# Mutating a nanobody against V-type ATP synthase subunit E

The nanobody covers a surface of V-type ATP synthase subunit E from Angelakisella massiliensis where a strand lies beside two helical stretches. The strand offers backbone hydrogen bonds, and the helices mix hydrophobic side chains with glutamates.

Target sequence: MNDINAILRKIDEDAKESAAAILKAGEENRDKILADYRAQAEKERQAILDSAKAQCEAMALRAASQAGIEERNKKLQTRRAAIDAAFAGAMKKLCGLSDEQKVALFTHLAVENITGDAELILNPADRASIGTALVAAIEKKLAAQSGRSPLAGAAVAVVEKTLGVRGAGPHVTLSKETGSFAGGFRLREGNVETNCTFEVLVSGAKEELEPEVSRILFENA

Starting nanobody: QVQLVESGGGSVQAGGSLRLSCAASGNISKFYTMGWFRQGPGKEREGVASINTGGDYIYYTDSVKGRFTISQDNAKNTIYLQMNSLKPEDTAMYFCAGKVPVRGSGGILVYKEYWGRGTQVTVSS

This is the structural model for those sequences.
């Protein structure tokens, strides 16, 4: 009787340990895959922006070599249009990222920029396709940073809901509101919105180039 | 925490004038750009006017050019909107907004956008 019960307890304990090991290995593989997607998306994003920047710099140099003619204003308008077209192309490539790449990239950006409880605002298409998965990924990453256990997250969430107690650190909810931006997201924290849209990423790179372009053109006049 | 506080709204007859003020309070770094937005009944929010920190770039939407003037007092971190020759179409909730560029790790640029609660402007015919 006692020897049989000890054997049964050992079998049960071994089964529990095996299940936990399998779950942990699965979670580690998922996290590695997501990190790889994030790294790839970041490299592609940076390469797209660098290519657009290099294209604009080359246009600026060509325009500067042709400066000193009465048609400077016409060339400035043409260059502005070409710069806009190059960054529109960069925008299109960014919007072509896969859902997995978007979730990894947006999770990274959100965690890096969130400072309190926030509403996540996506465009209509991304909200439908990745909204729930993205919030779950952000919440998991935030839980890890605040010392909350990812494996106990469901149990902690039940306790928090039942007792009206919140876990440490900021939390994200998916807004019913959508935005009209082409990609990326906004985080609303009261009267402050963090704009992480692709439009901002492209606009920032474009602003770095415009003073350089103007300086080159006027230096040759 | 940074807050934007609008004042100067109210009711006025068509052809009248109002001056809106927006003061930034709290522990503030200088905004890169500040401006005014408005939202009329049943309409989407639209930009009205903006001014950069240096004051050398000013934007107005076409419907207000020549009638509205944006200005700033950088010492008080305040912007103003002088609204002249007001029309009933200018009736809206007017919001002050400010943008601060922030770079995270890896050099990715995002904007922190601060919004006021708004001040009502009503222009009667």
């Amino acid at each position: 009787m006692n020897d049989i019960n000890a054997i049964l307890r050992k079998i049960d304990e071994d089964a529990k340990e095996s299940a936990a090991a399998i779950l942990k290995a699965g979670e580690e593989n998922r996290d590695k895959i997501l990190a790889d997607y994030r790294a790839q998306a970041e490299k592609e994003r940076q390469a797209i922006l660098d290519s657009a920047k290099a294209q604009c710099e080359a246009m600026a140099l060509r325009a500067a070599s042709q400066a000193g003619i009465e048609e400077r204003n016409k060339k400035l308008q043409t260059r502005r249009a070409a710069i806009d077209a190059a960054f529109a192309g960069a925008m299109k490539k960014l919007c072509g990222l896969s859902d997995e790449q978007k979730v990894a990239l947006f999770t990274h950006l959100a965690v890096e920029n969130i400072t309190g409880d926030a509403e996540l605002i996506l465009n209509p298409a991304d909200r439908a396709s990745i909204g729930t998965a993205l919030v779950a990924a952000i919440e998991k990453k935030l839980a890890a940073q605040s010392g909350r256990s990812p494996l106990a997250g469901a149990a902690v969430a039940v306790v928090e809901k039942t007792l009206g107690v919140r876990g440490a650190g900021p939390h994200v909810t998916l807004s019913k509101e959508t935005g009209s931006f082409a990609g990326g997201f906004r985080l609303r924290e009261g009267n402050v919105e963090t704009n992480c849209t692709f439009e901002v990423l492209v606009s920032g790179a474009k602003e770095e180039l415009e003073p350089e372009v103007s300086r080159i053109l006027f230096e040759n006049a | 925490q940074v807050q934007l506080v609008e004042s100067g709204g109210g009711s006025v007859q068509a052809g009248g004038s109002l001056r809106l003020s927006c003061a930034a309070s709290g522990n503030i770094s200088k905004f890169y750009t500040m401006g005014w937005f408005r939202q009329g009944p049943g309409k989407e929010r639209e930009g009205v006017a903006s001014i950069n920190t240096g004051g050398d770039y000013i934007y107005y939407t076409d419907s207000v050019k020549g009638r509205f003037t944006i200005s700033q007092d950088n010492a008080k971190n305040t912007i103003y909107l002088q609204m002249n020759s007001l029309k009933p179409e200018d009736t809206a909730m007017y919001f002050c907004a400010g943008k601060v560029p922030v770079r995270g790790s890896g050099g990715i640029l995002v904007y922190k956008e601060y919004w006021g609660r708004g001040t009502q402007v009503t222009v009667s015919s």

Numbering is sequential along each chain and follows no antibody scheme. Most starting contacts come from CDR3 and the residue just after it: binder Tyr111, Glu113 and Trp115 pair backbone to backbone with target Asn195, Glu193 and Asn191. Each variant is compared with the parent sequence, the best design up to that point. All structures, and every judgment of whether a mutation strengthens, weakens or preserves binding, are computed rather than measured.

## Variant 1: G104L

Binder Gly104, in CDR3, only grazes target Glu112. Placed in the parent sequence, G104L leaves predicted binding about where it was and is not kept.

The leucine packs against Glu112. Binder Ile108 trades target Arg45 for Leu49, and binder Lys112 loses its hydrogen bond to the backbone of target Asn113, so gains and losses may cancel.

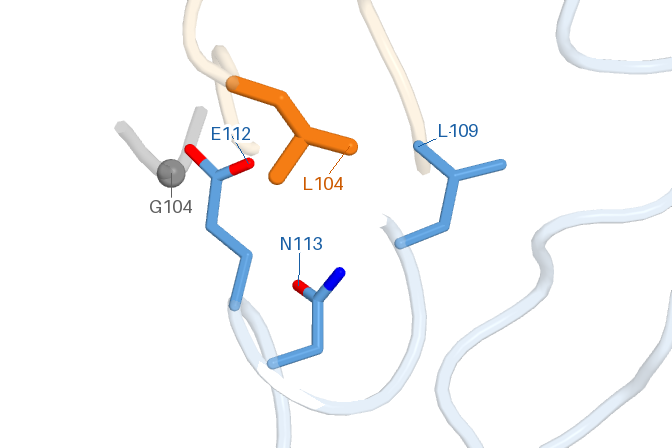
G104L near target Leu109, Glu112 and Asn113, with the old residue gray, the new one orange and the target's residues blue. The close-ups each come from a single predicted structure, whose polar contacts are dashed; a bond that most other predictions lack is treated as absent in the text.

## Variant 2: E113M

Besides its backbone pairing, CDR3 Glu113 forms a salt bridge with target Arg186 and both hydrogen-bonds to and rests against target Asn195, while sitting near the like charge of target Glu193. The predicted effect of E113M is a large reduction in binding.

The variant cannot be placed reliably, so its contacts are unknown. Methionine has no charge to offer Arg186, which is a plausible cause.

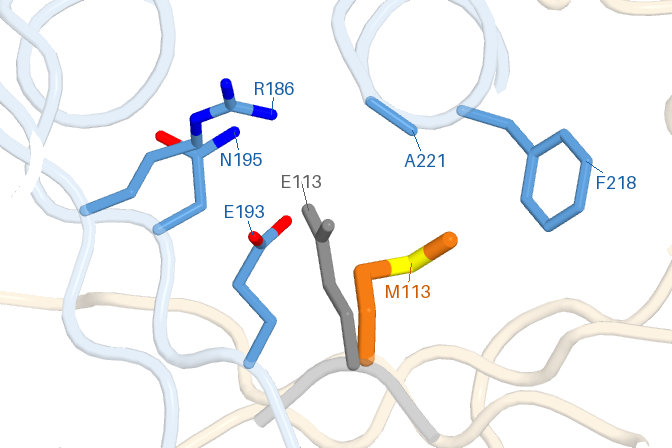
E113M with target Arg186, Glu193 and Asn195.

## Variant 3: G104L and Y111W

G104L returns alongside a mutation of CDR3 Tyr111, which lies against target Val200 and hydrogen-bonds to target Glu207. This variant is predicted to bind about as strongly as the parent sequence, which stays unchanged.

In a shifted pose, the leucine touches target Glu112 and Asn113. Tryptophan keeps the backbone pairing and the Val200 contact, and packs against Glu207 in place of the hydrogen bond. The added bulk brings no apparent net benefit.

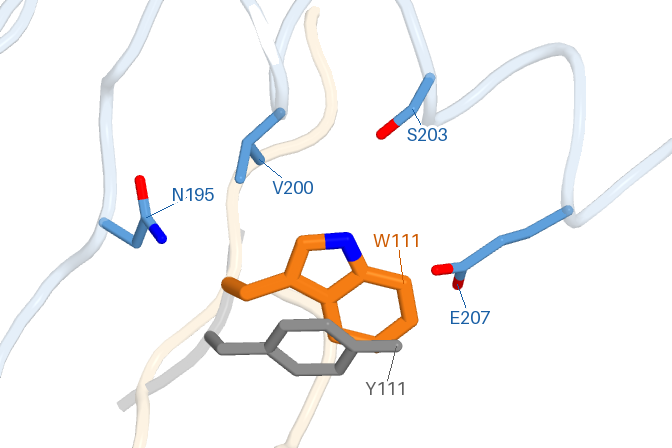
Y111W with target Asn195, Val200, Ser203 and Glu207.

## Variant 4: L109I and Y111Q

In CDR3, binder Leu109 rests on target Gly204, while Tyr111 reaches target Val200 and Glu207. Carrying L109I and Y111Q, the binder improves in predicted binding and becomes the parent sequence.

Isoleucine still covers Gly204. Glutamine keeps the backbone pairing and the Val200 contact but gives up the bond to Glu207. Elsewhere, binder Tyr57 meets target Phe218 and binder Ile108 leaves target Arg45. These contacts do not clearly explain the gain, and neither mutation can be credited alone.

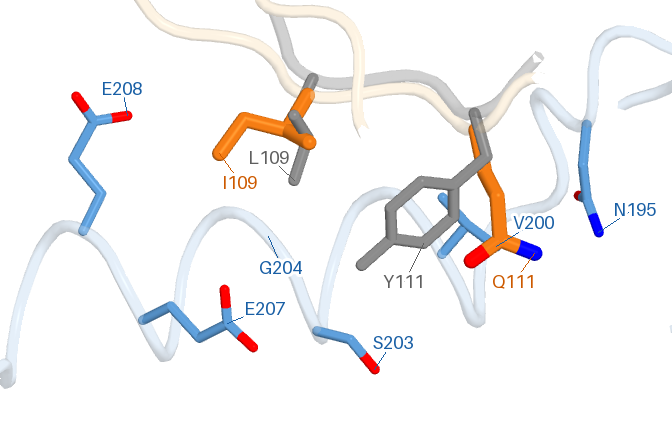
L109I and Y111Q with target Asn195, Val200, Gly204 and Glu207.

## Variant 5: G104D and G107F

CDR3 Gly104 and Gly107 lightly brush target Glu112 and Glu208, respectively. With G104D and G107F, modelled binding is looser than for the parent sequence.

Phenylalanine packs against Glu208, but aspartate finds no stable partner. The pose shifts, adding contacts with target Phe218 and Glu219, and binder Ser105 loses both hydrogen bonds to Glu112. Charge repulsion or lost glycine flexibility could be responsible.

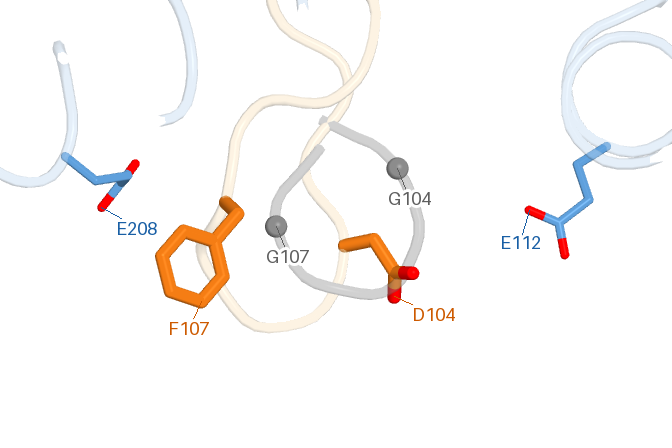
G104D and G107F with target Glu112 and Glu208.

## Variant 6: Y32R

Binder Tyr32, in CDR1, has no consistent contact with the target. With Y32R included, the binder is expected to outbind the parent sequence, so this mutation is carried forward with L109I and Y111Q.

Arginine forms a salt bridge with target Glu207, the former partner of binder Tyr111. This new charge pair probably explains the gain, even though binder Tyr57 leaves target Phe218.

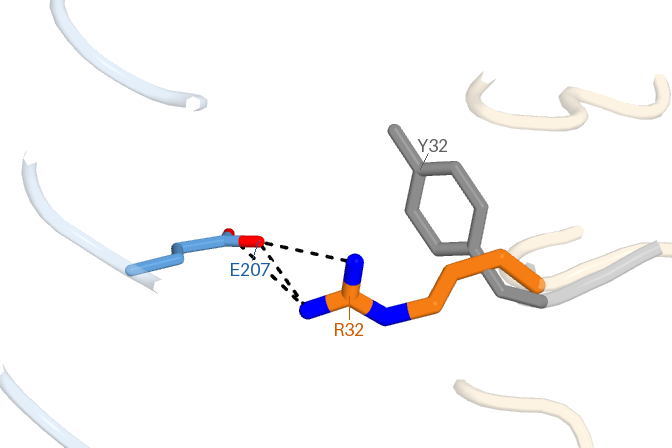
Y32R with target Glu207.

## Variant 7: R32K and E113I

Binder Arg32 and Glu113 form salt bridges with target Glu207 and Arg186, respectively. Placed in the parent sequence, R32K and E113I shift predicted binding sharply downward.

Lysine preserves the bridge to Glu207, whereas isoleucine keeps only the backbone bond to target Glu193. A hydrogen bond from framework Glu44 to target Ser180 also disappears. E113I is the likelier cause, though it is not tested alone.

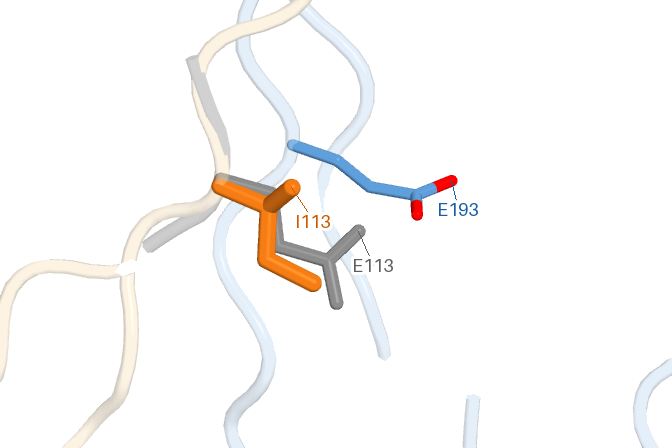
E113I beside target Glu193, with the old binder overlaid on the new pose.

## Variant 8: E113T

This mutation alone replaces binder Glu113, the partner of target Arg186 and Asn195. Its computed effect, judged against the parent sequence, is a reduction in binding.

Threonine holds the backbone pairing but loses both partners, probably because it is short and uncharged. The shifted pose adds contacts with target Arg215, Leu217 and Phe218, which apparently do not compensate.

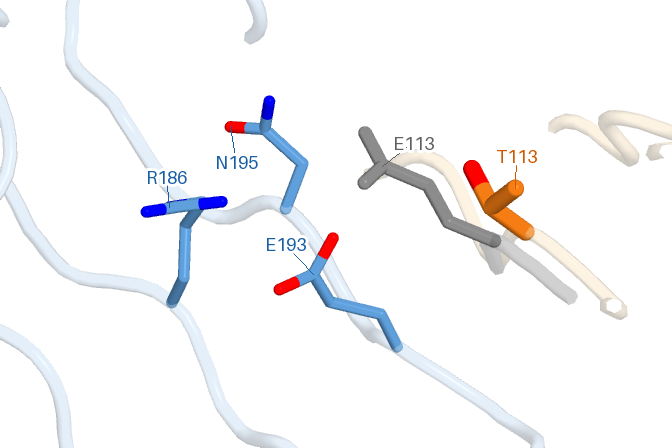
E113T with target Arg186, Glu193 and Asn195.

## Variant 9: E113K

E113K reverses the charge of binder Glu113, which lies near both positive Arg186 and negative Glu193 on the target. The variant is predicted to bind far less strongly.

Lysine retains only the backbone bond and makes no salt bridge with Glu193. The pose moves, and binder Arg32 loses target Glu207. Repulsion from Arg186 may contribute.

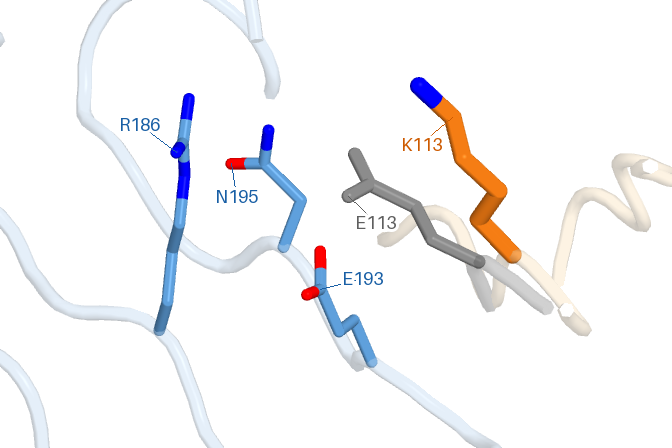
E113K with target Arg186, Glu193 and Asn195.

## Variant 10: E113D

E113D keeps the charge that binder Glu113 presents to target Arg186, on a side chain one carbon shorter. Carrying it, the binder is impaired in predicted binding.

Aspartate keeps the backbone bond and stays near the like charge of target Glu193, yet engages neither Arg186 nor Asn195. Reach appears to matter as well as charge.

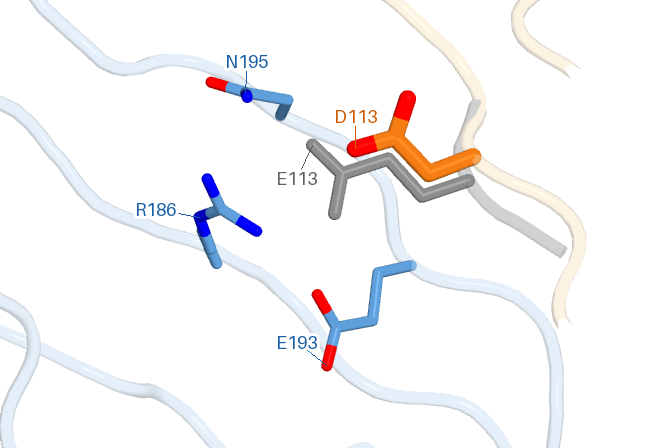
E113D with target Arg186, Glu193 and Asn195.

## Variant 11: Q111K

Binder Gln111 pairs with the backbone of target Asn195 and lies against target Val200. Q111K comes out looser than the parent sequence in modelled binding.

Lysine keeps both contacts but gains no salt bridge with target Glu207. Binder Glu44, Val110 and Trp115 lose contacts with target Ser180, Thr194 and Glu193, while binder Ser50 and Tyr59 meet target Phe218. Poorer seating along the strand is a possible reason.

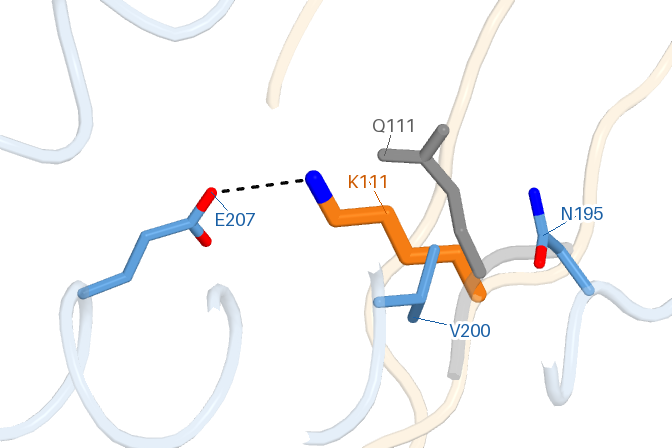
Q111K near target Asn195, Val200 and Glu207, with the old binder overlaid on the new pose.

## Variant 12: R103H and E113R

CDR3 Arg103 bridges to target Glu208, and Glu113 to target Arg186. With R103H and E113R included, the binder is expected to fall far short of the parent sequence.

Histidine makes no lasting contact. In a shifted pose, the new arginine keeps the backbone bond and pairs with target Glu219. One new salt bridge seems a poor exchange for the original two, though the mutations' separate costs are unknown.

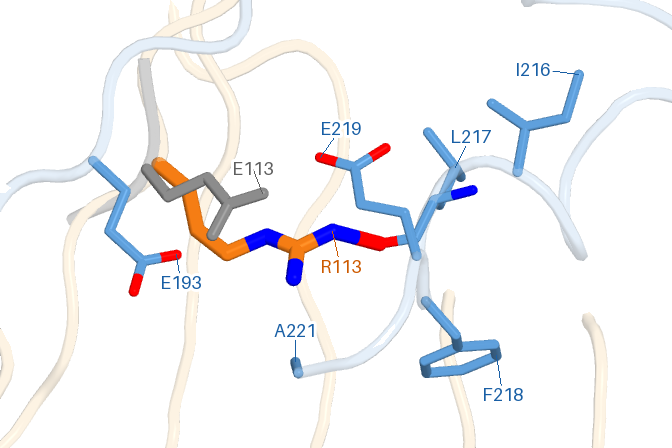
E113R near target Glu193, Phe218 and Glu219, with the old binder overlaid on the new pose.

## Variant 13: Q111T and E113N

Binder Gln111 touches target Val200, and Glu113 engages target Arg186 and Asn195. Introduced together, Q111T and E113N greatly weaken predicted binding.

Threonine preserves the glutamine's contacts, while asparagine keeps only the backbone bond. Packing against target Thr194 and Glu193 is also lost. The missing salt bridge probably matters, but Q111T may share the cost.

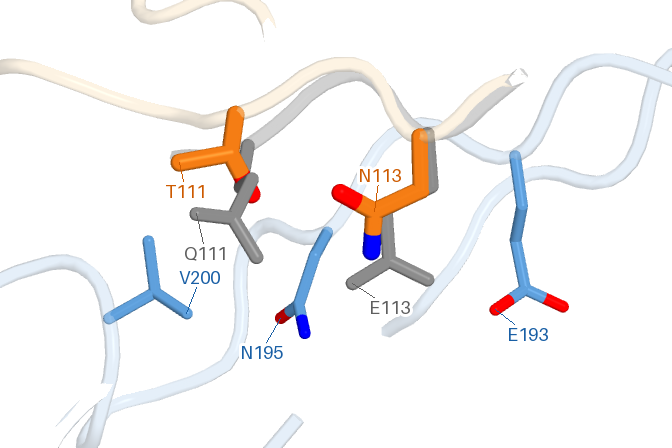
Q111T and E113N near target Glu193, Asn195 and Val200, with the old binder overlaid on the new pose.

## Variant 14: I58T

Binder Ile58, in CDR2, makes no regular contact with the target. The predicted effect of I58T is neutral, and it is not kept.

Threonine finds no partner either. The bond from binder Glu44 to target Ser180 disappears here too, which suggests that it contributes little.

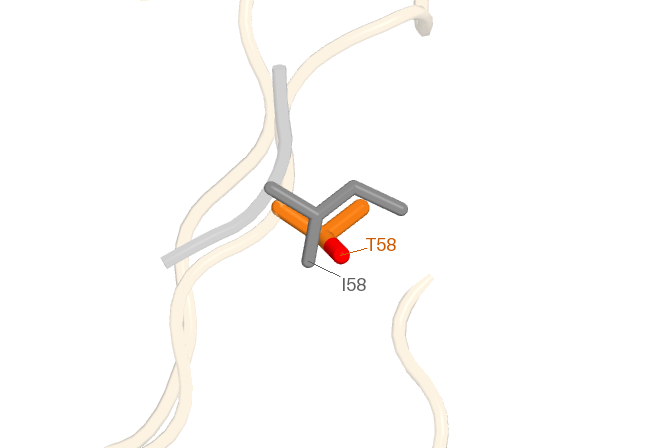
I58T, with no target residue close enough to draw.

## Variant 15: S105D

CDR3 Ser105 hydrogen-bonds to target Glu112 through both backbone and side chain. The S105D variant is expected to bind about as strongly as the parent sequence and is not carried forward.

Aspartate keeps the backbone bond, loses the other and puts a like charge beside Glu112. The backbone bond may be the more important of the two.

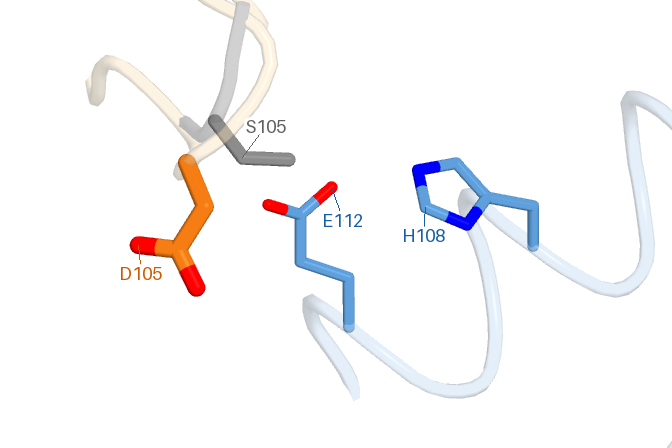
S105D with target His108 and Glu112.

## Variant 16: I109N and E113R

In the parent sequence, binder Ile109 covers target Gly204 and Glu208, and Glu113 holds target Arg186 and Asn195. Carrying I109N and E113R, the binder is severely impaired in predicted binding.

The pose shifts, asparagine only skims target Leu201, and arginine retains just the backbone bond. Lost hydrophobic packing and the charge reversal may both contribute.

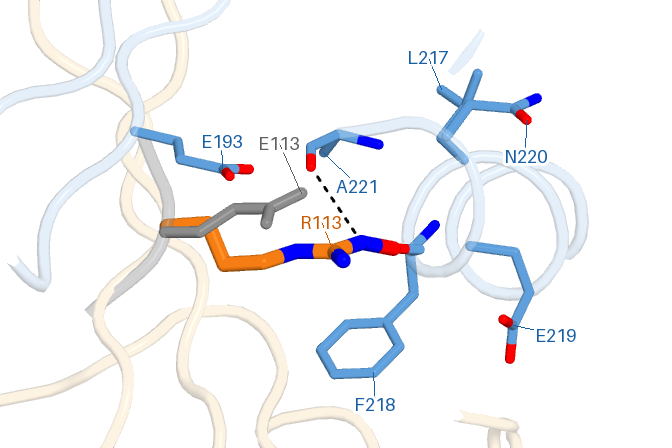
E113R near target Glu193, Phe218 and Glu219, with the old binder overlaid on the new pose.

## The resulting design

The best design carries Y32R, L109I and Y111Q. It is predicted to bind far better than the starting nanobody, and its interface is modelled with confidence.

Final sequence: QVQLVESGGGSVQAGGSLRLSCAASGNISKFRTMGWFRQGPGKEREGVASINTGGDYIYYTDSVKGRFTISQDNAKNTIYLQMNSLKPEDTAMYFCAGKVPVRGSGGIIVQKEYWGRGTQVTVSS

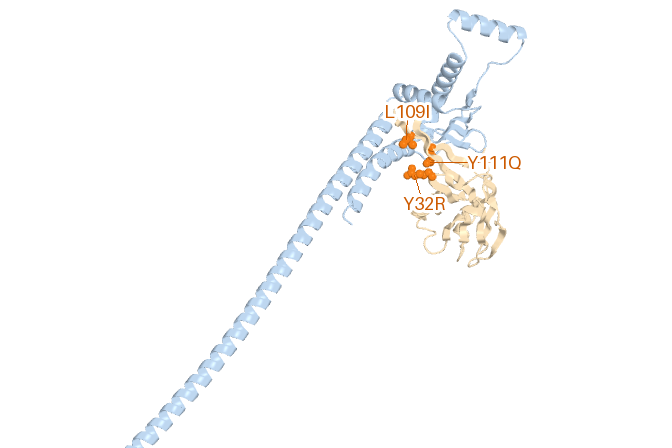
The final complex, with the target pale blue, the binder pale orange and the side chains that differ from the start as orange spheres.

## What this target wants from a binder

The predictions favor backbone pairing from binder positions 111, 113 and 115 to target Asn195, Glu193 and Asn191. The clearest side-chain preference is glutamate at 113, which appears to have both the charge and the length to engage target Arg186 and Asn195. Every variant that replaces it fares worse, even the one with aspartate.

Along the neighboring helix, the favored design sets binder Arg32 against target Glu207, the only gain traced to a single mutation, and binder Arg103 against target Glu208. Hydrophobic Ile109 over target Gly204 and neutral Gln111 against target Val200 are favored as a pair. Binder Ile108, Val110, Lys112 and Tyr114 add contacts but are never varied.

For predicted binding, the changes to avoid are replacing binder Glu113, putting lysine at 111 and combining G104D with G107F. G104L, S105D and I58T are tolerated without benefit, and extra contacts around target Phe218 are no reliable sign of a better design.